# Minibinder mutations against an IclR family protein

The target is an IclR family transcriptional regulator domain-containing protein from Actinomycetes.

Target sequence: PQTLVTDVGVRLPAHLTATGRAILAHLSRPHVRALFPGPAAFPMRTDRGPAGPAQLRQLLRAETERGWAVEDGYVTAGFATVADAVFDHGGHPIAAVGVTLRHHCPDDAIECGQTWPQLAGRVKVTAAALTAALHGRRGGS

Starting binder sequence: MKIELARYNDKDDKIEEAFADLPFDDDEDFLLGVGLVYKDKIIPVEVDVKDGKEKEVDVDDDMVLVIKPNGGVILKKKKN

A model of the two together, with the target as the first chain:
């Protein structure tokens, strides 16, 4: 079958998901540390993804600067997700929206990741519309 | 396609709803990802919007996440 394979309807680990990290990137550093205090809080699903606090912090810094989150193969091999956060009127992240697509990149060629900004742009329009509908505002980092 | 995000507001005892277009067509092969914040938890789920079935995911003793057939995701209190 051509269906996407994932754990539909099952809660996923926040550090591995683009939607989870889109939210984490806008939380305070003490808040993130409380959620992920040490290596035991980092269950892995594949051989990819942040396995500890230092790796997570590095990803979140990049995601905050870029303005959207991405994961490629952290949850399920061969699938990638781009996501962005949704905010309440106080600028706090309350949700995130993303899309998961098949991602076949036989090698890590330079152009393999160039579609992420275009995909992220499509998702960010939706996230911004949801924020606006909730009378929210994107929080400062 | 259109998606819905809704959450229960304890202070006003009502559901706050938002709708937005997701600029992906029915013939594109994708899953919708949704992350929700509840208390101190972040709850990422993936939704197959082509499934056509409503689904529920437990998130707490008194809260459930409902995934609607049209891609809506609602965090609400469980019935007693």
């Amino acid at each position: 079958p051509q269906t996407l394979v994932t754990d539909v309807g099952v809660r996923l680990p926040a550090h591995l998901t683009a939607t989870g990290r889109a939210i984490l990137a806008h939380l305070s550093r003490p808040h993130v540390r409380a959620l992920f205090p040490g290596p035991a809080a980092f269950p892995m699903r594949t051989d990819r993804g942040p396995a500890g606090p230092a790796q997570l912090r590095q990803l979140l810094r990049a995601e905050t600067e870029r303005g959207w989150a991405v994961e490629d193969g952290y949850v399920t091999a061969g699938f990638a997700t781009v996501a962005d956060a949704v905010f309440d009127h106080g600028g706090h992240p309350i949700a995130a929206v993303g899309v998961t697509l098949r991602h076949h990149c036989p090698d890590d060629a330079i152009e393999c990741g160039q579609t992420w900004p275009q995909l992220a742009g499509r998702v960010k329009v939706t996230a911004a519309a949801l924020t606006a509908a909730l009378h929210g505002r994107r929080g400062g980092s | 396609m259109k998606i819905e995000l809704a959450r229960y507001n304890d202070k006003d005892d009502k559901i706050e709803e938002a709708f937005a277009d997701l600029p992906f067509d029915d013939d594109e092969d994708f899953l919708l990802g949704v992350g929700l914040v509840y208390k101190d938890k972040i709850i990422p789920v993936e939704v197959d919007v082509k499934d056509g079935k409503e689904k529920e995911v437990d998130v707490d003793d008194d809260m459930v996440l409902v995934i609607k057939p049209n891609g809506g995701v609602i965090l609400k209190k469980k019935k007693n």

Every structure and outcome here is a computed prediction rather than a measurement.

## Trial 1: isoleucine in place of Leu36, tyrosine in place of Ile42

Should these binder mutations be made, predicted recognition of the target deteriorates, so the starting design remains the baseline. Tyr42 gains hydrogen bonds to target Thr17, Thr19 and Gly20 but gives up isoleucine's packing against target Leu24. Binder Pro44 loses its backbone bond to target Leu12, suggesting that the ring displaces its own strand. Position 36 stays peripheral.

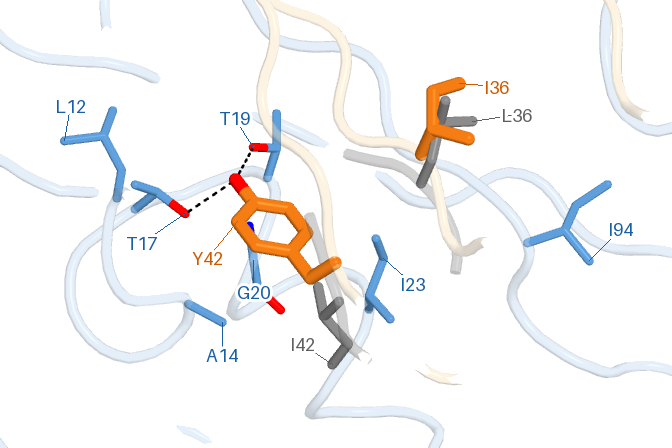
Tyrosine in place of Ile42 and isoleucine in place of Leu36 near target Thr19, Ile23 and Ile94, with old side chains gray, new ones orange and target residues blue. Throughout, dashed lines are the polar contacts of just the one model drawn; the discussion ignores those that don't recur across predictions.

## Trial 2: phenylalanine in place of Leu22, asparagine in place of Phe30, aspartate in place of Glu46, threonine in place of Asp48

This variant is predicted to bind far less tightly than the baseline. Polar Asn30 forfeits the ring's packing against target Val99 and Leu101, shorter Asp46 loses hydrogen bonds to target Gly9 and Thr100, and Thr48 leaves target Val8. Phe22 keeps leucine's partners, but the binder shifts.

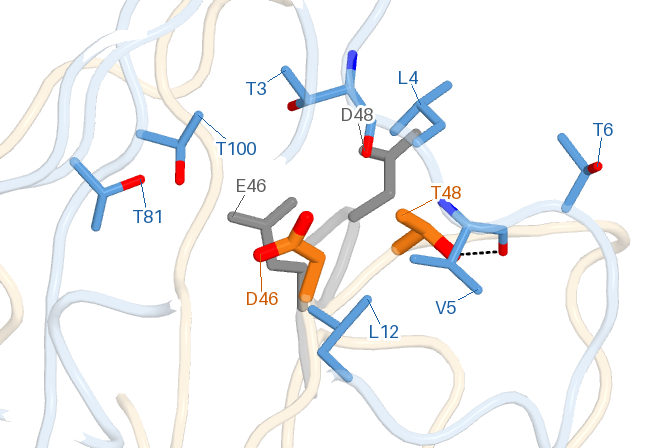
Aspartate in place of Glu46 and threonine in place of Asp48, with target Thr6, Leu12 and Thr100.

## Trial 3: serine in place of Gly33, lysine in place of Glu46

If this pair is introduced, predicted binding improves, and both mutations enter the baseline. Ser33 keeps the backbone bond to target Gly98, now packs against it, and adds a hydrogen bond to target Thr100. Lys46 retains packing against target Leu12 and Thr100 but loses glutamate's hydrogen bonds. The small hydroxyl may take over as the threonine's partner, though neither mutation is tested alone.

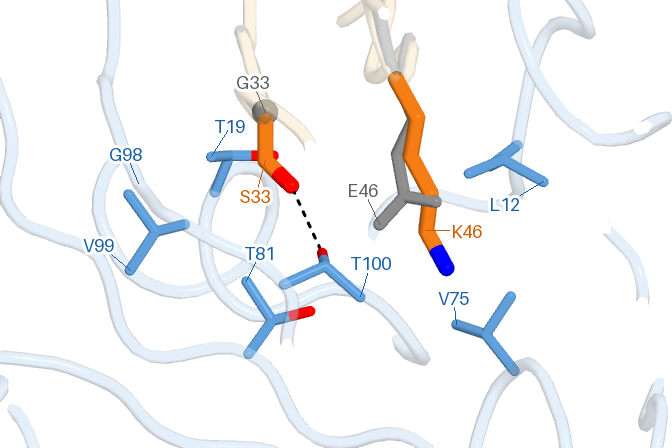
Serine in place of Gly33 and lysine in place of Glu46, with target Leu12, Gly98 and Thr100.

## Trial 4: aspartate in place of Pro23 and of Val34

With both aspartates, predicted recognition deteriorates sharply, and no reliable complex emerges. In the baseline, Pro23 rests against target Arg122, while Val34 only grazes target Thr19 and Ala96. A charge within the binder's hydrophobic pairing strand may be costly, as may a looser loop.

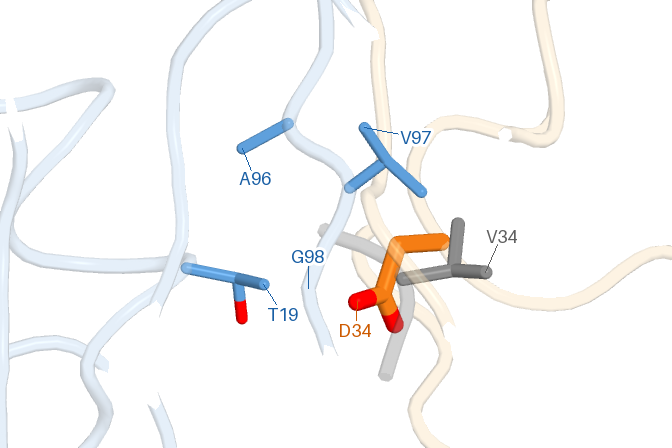
Aspartate in place of Val34, overlaid on the baseline pose, with target Thr19, Ala96 and Val97.

## Trial 5: tryptophan in place of Glu28, leucine in place of Val34, phenylalanine in place of Ile42

This binder is expected to hold the target far less tightly than the baseline. Trp28 trades a salt bridge with target Arg122 for packing against target Leu101 and Leu119, and binder Asp29 loses its bridge to target Arg102. Leu34 reaches target Val97, while Phe42 loses target Leu24. The added hydrophobic contact apparently fails to repay these losses.

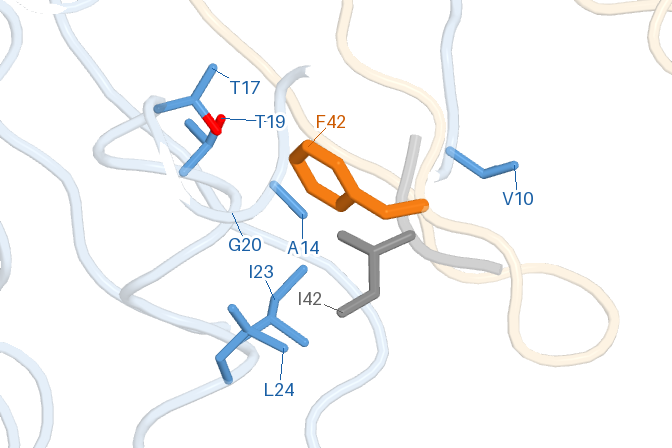
Phenylalanine in place of Ile42, with target Ala14, Thr19, Ile23 and Leu24.

## Trial 6: glycine in place of Ser33, serine in place of Pro44

If these mutations are introduced, modelled binding weakens. Returning to glycine removes the hydroxyl's bond to target Thr100. Ser44 hydrogen-bonds to target Thr17, Thr19 and Gly20 but loses proline's contact with target Ala14. As with binder Tyr42, bonding to this polar patch brings no net gain.

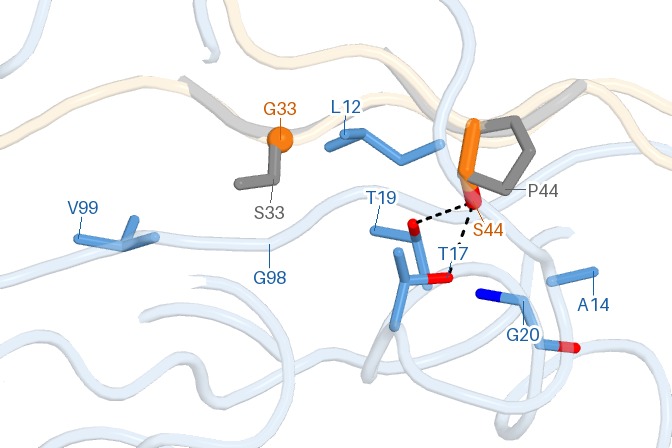
Glycine in place of Ser33 and serine in place of Pro44, with target Thr17, Thr19 and Gly98.

## Trial 7: arginine in place of Ala18 and of Leu31, isoleucine in place of Leu22, serine in place of Gly35

Should this set be made, predicted recognition falls steeply. Ile22 loses target Val99, Arg31 loses target Val8, and binder Ile3 and Asp21 release target Thr126. New contacts from Arg18 to target Ala133, and from Ser35 to target Thr19 and Gly20, seem unable to offset the thinner hydrophobic packing.

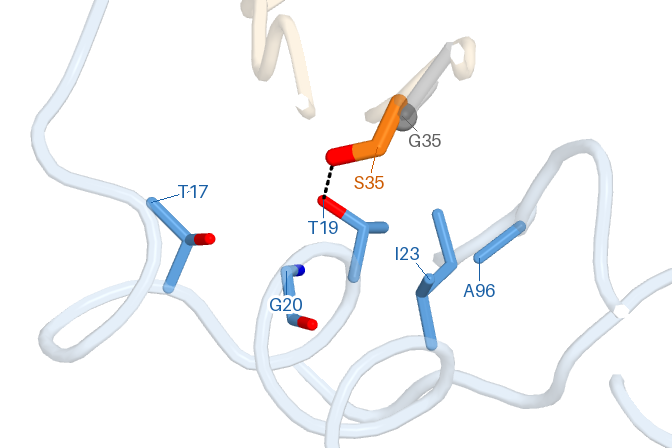
Serine in place of Gly35, with target Thr19, Gly20 and Ala96.

## Trial 8: arginine in place of Glu17, asparagine in place of Leu36, serine in place of Val59

The variant's computed binding is much weaker than the baseline's. The original residues hardly meet the target, yet the binder shifts, losing its Leu22 contact with target Val99 as Asn36 bonds to the backbone of target Ile94. Binder Leu36 and Val59 may support the fold in a way polar residues cannot.

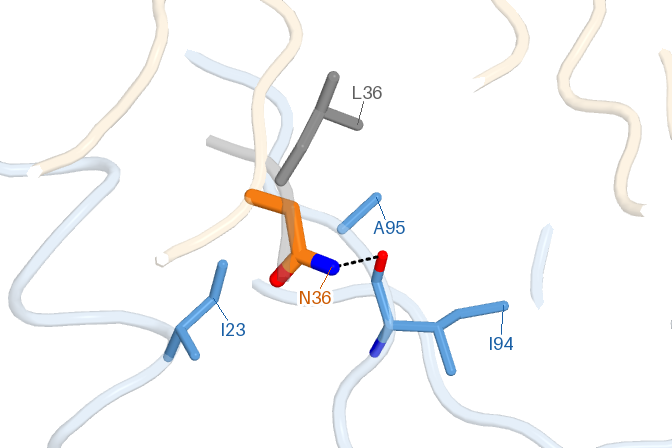
Asparagine in place of Leu36, with target Ile23, Ile94 and Ala95.

## Trial 9: asparagine in place of Glu16, histidine in place of Phe30, phenylalanine in place of Ser33, proline in place of Val37

If these are introduced, predicted binding weakens greatly, and the binder cannot be placed with confidence. Proline lacks the amide hydrogen that Val37 may need to pair with target Ile94, and a ring at 33 probably crowds target Gly98. His30 makes a hydrophobic contact position more polar, while position 16 is marginal in the baseline.

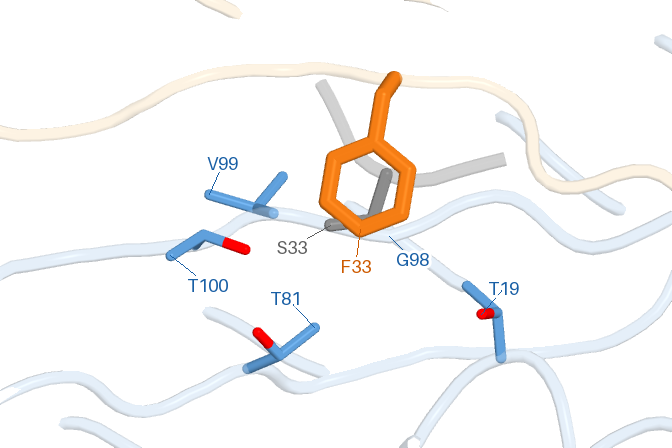
Phenylalanine in place of Ser33, with target Thr19, Gly98 and Thr100.

## Trial 10: alanine in place of Leu5, leucine in place of Pro23, histidine in place of Leu32, glutamate in place of Asp48

With these mutations, expected recognition deteriorates severely, leaving no dependable binding geometry. In the baseline, Leu5, Pro23 and Asp48 touch target Leu130, Arg122 and Val8 respectively, and Leu32 only skims the target. Damage to the binder's core is plausible, but contacts cannot settle the cause.

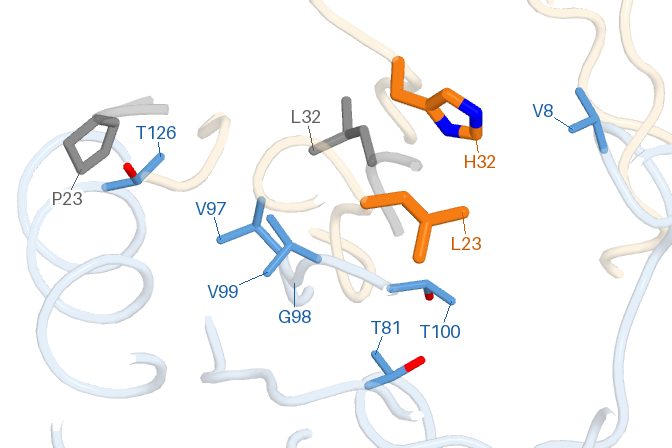
Leucine in place of Pro23 and histidine in place of Leu32, overlaid on the baseline pose, with target Val97, Val99 and Thr126.

## Trial 11: leucine in place of Phe30, valine in place of Ile42

This pair is predicted to leave binding far weaker than the baseline's. Leu30 keeps target Leu101 but loses Val99, and Val42 touches target Gly20 but no longer Leu24. Both side chains remain hydrophobic, which suggests that reach and shape also matter.

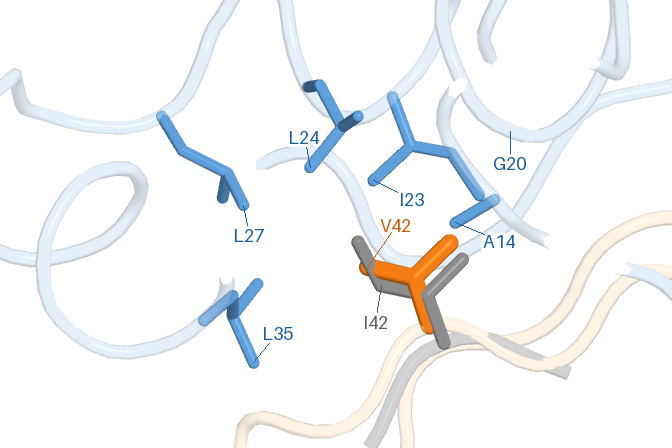
Valine in place of Ile42, with target Ala14, Gly20, Ile23 and Leu24.

## Trial 12: methionine in place of Val37, leucine in place of Ile42

If both are introduced, computed binding weakens. Longer Met37 stays paired with target Ile94 but exchanges target Ile23 for Leu27. Leu42 keeps all of isoleucine's partners and adds target Gly20. The contacts explain little, although both mutations remove beta branching, which generally suits strands.

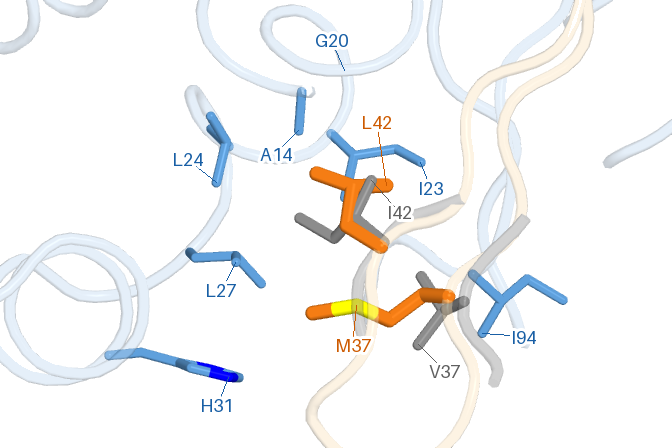
Methionine in place of Val37 and leucine in place of Ile42, with target Ile23, Leu24, Leu27 and Ile94.

## Trial 13: arginine in place of Leu31, serine in place of Gly35, leucine in place of Val37

Should these be made, modelled recognition drops sharply. Arg31 again loses target Val8, Ser35 again bonds to target Thr19, and Leu37 keeps valine's partners. Binder Ser33 stops packing against target Gly98. The overlap with trial 7 casts suspicion on Arg31 or Ser35 without separating them.

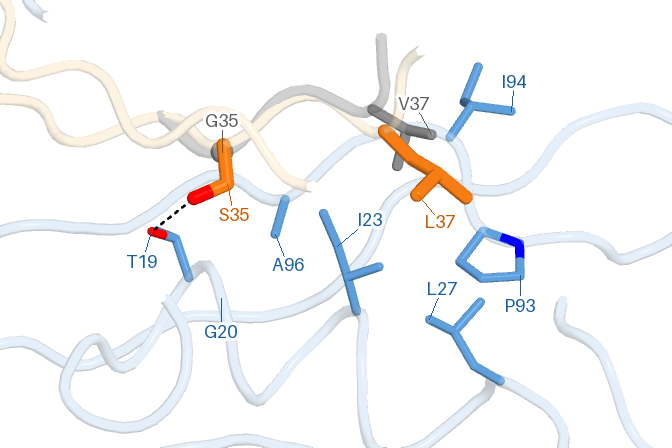
Serine in place of Gly35 and leucine in place of Val37, with target Thr19, Ile23 and Ile94.

## Trial 14: glutamate in place of Arg7, leucine in place of Phe19, proline in place of Leu31, asparagine in place of Lys55

This variant is expected to bind less tightly than the baseline. Pro31 keeps the backbone bond to target Thr100 and moves from target Val8 to Leu4 and Val5, while Leu19 stays peripheral. Glu7 loses target Ile94, Asn55 loses target Gly9, and binder Leu22 leaves target Val99 and Thr126. This scattered loss of packing may outweigh the gains.

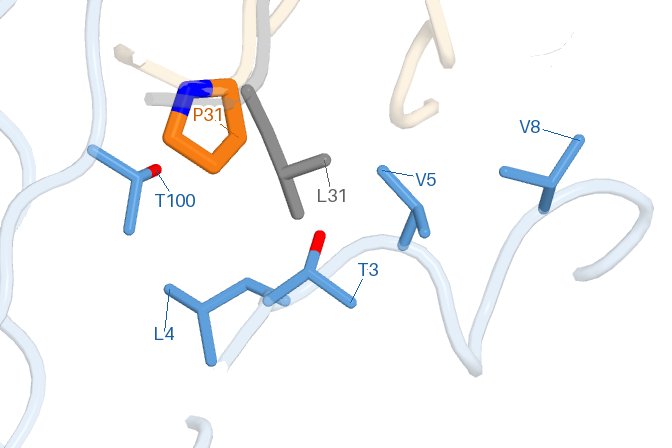
Proline in place of Leu31, with target Leu4, Val5, Val8 and Thr100.

## Trial 15: alanine in place of Gly35, tyrosine in place of Lys55, glutamate in place of Lys79

If these mutations are introduced, predicted binding improves, and all join the baseline. Ala35 keeps the backbone bond to target Ala96 and adds packing against target Thr19, plausibly filling a small gap without burying a hydroxyl. Tyr55 offers an aromatic surface to lysine's former partners, target Val8 and Gly9. Glu79 makes no lasting target contact, and individual credit is unresolved.

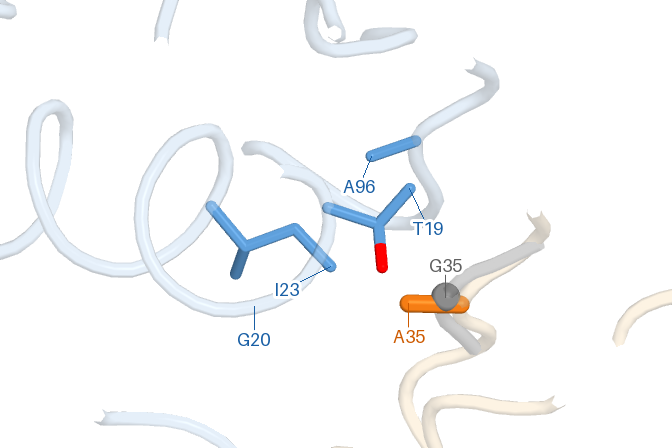
Alanine in place of Gly35, with target Thr19, Ile23 and Ala96.

## Trial 16: isoleucine in place of Leu5, lysine in place of Glu17, phenylalanine in place of Leu22, leucine in place of Ile43

With this set, predicted recognition improves, making it the baseline. Phe22 keeps target Val99 and Thr126 and extends over target Val97 and Gly98, although binder Phe30 loses target Leu101. Ile5 and Leu43 retain target Leu130 and Arg11 respectively, and Lys17 remains marginal. The ring's wider coverage may explain the gain, but among different mutations in trial 2 it reaches nothing new.

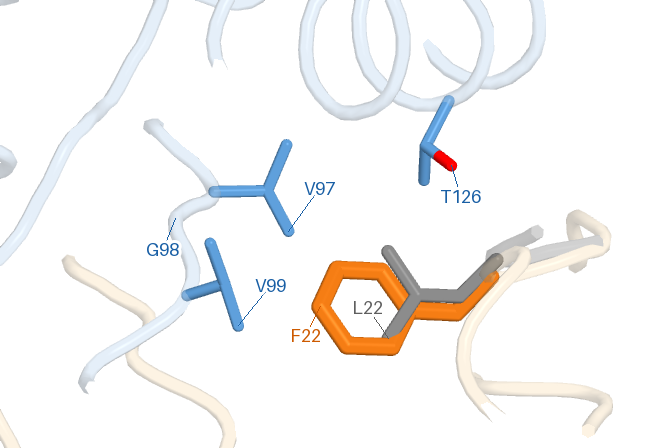
Phenylalanine in place of Leu22, with target Val97, Gly98, Val99 and Thr126.

## Trial 17: asparagine in place of Lys11, tryptophan in place of Phe22, valine in place of Ser33, leucine in place of Pro44

This binder is predicted to bind much less tightly than the baseline. Trp22 loses target Val97 and Gly98, Val33 has no hydroxyl for target Thr100, and Leu44 loses proline's packing and its backbone bond to target Leu12. Asn11 lies off the interface. The larger side chains probably fit these sites poorly.

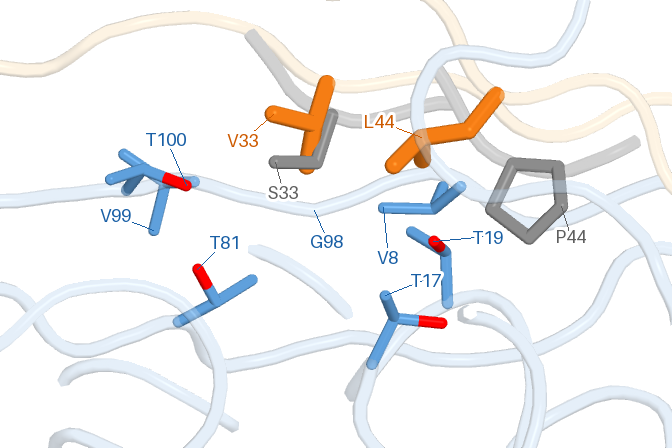
Valine in place of Ser33 and leucine in place of Pro44, with target Thr17, Thr19, Gly98 and Thr100.

## What this target wants from a binder

The best design comes from trial 16 and also carries the mutations of trials 3 and 15. Its predicted binding is far better than the starting design's, with a confidently modelled interface.

Final sequence: MKIEIARYNDKDDKIEKAFADFPFDDDEDFLLSVALVYKDKILPVKVDVKDGKEYEVDVDDDMVLVIKPNGGVILKKKEN

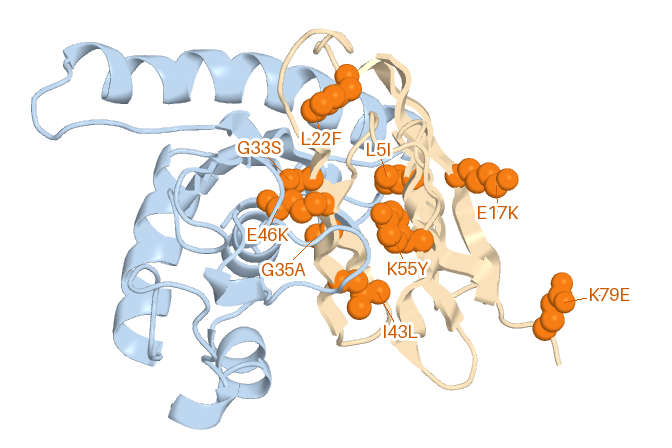
The final complex, with the target pale blue, the binder pale orange and side chains that differ from the start as orange spheres.

The predictions favor a binder strand whose positions 31, 33, 35 and 37 pair with the backbone of target Thr100, Gly98, Ala96 and Ile94. Small side chains suit its middle, serine at 33 and alanine at 35, flanked by hydrophobic Leu31 and Val37.

On one side, they favor aromatic binder residues at 22, 24 and 30 around target Val99, and acidic ones at 28 and 29 facing target Arg122 and Arg102. On the other, they favor binder Ile42 against target Ala14, Ile23 and Leu24, compact Pro44 against target Leu12, and Tyr55 over target Val8 and Gly9.

They disfavor bulk at binder position 33, replacement of Phe30, Ile42 or Pro44, charges within the pairing strand, and hydrogen bonds to target Thr19 gained at the expense of packing. Because every trial combines mutations, each single-position preference remains an inference.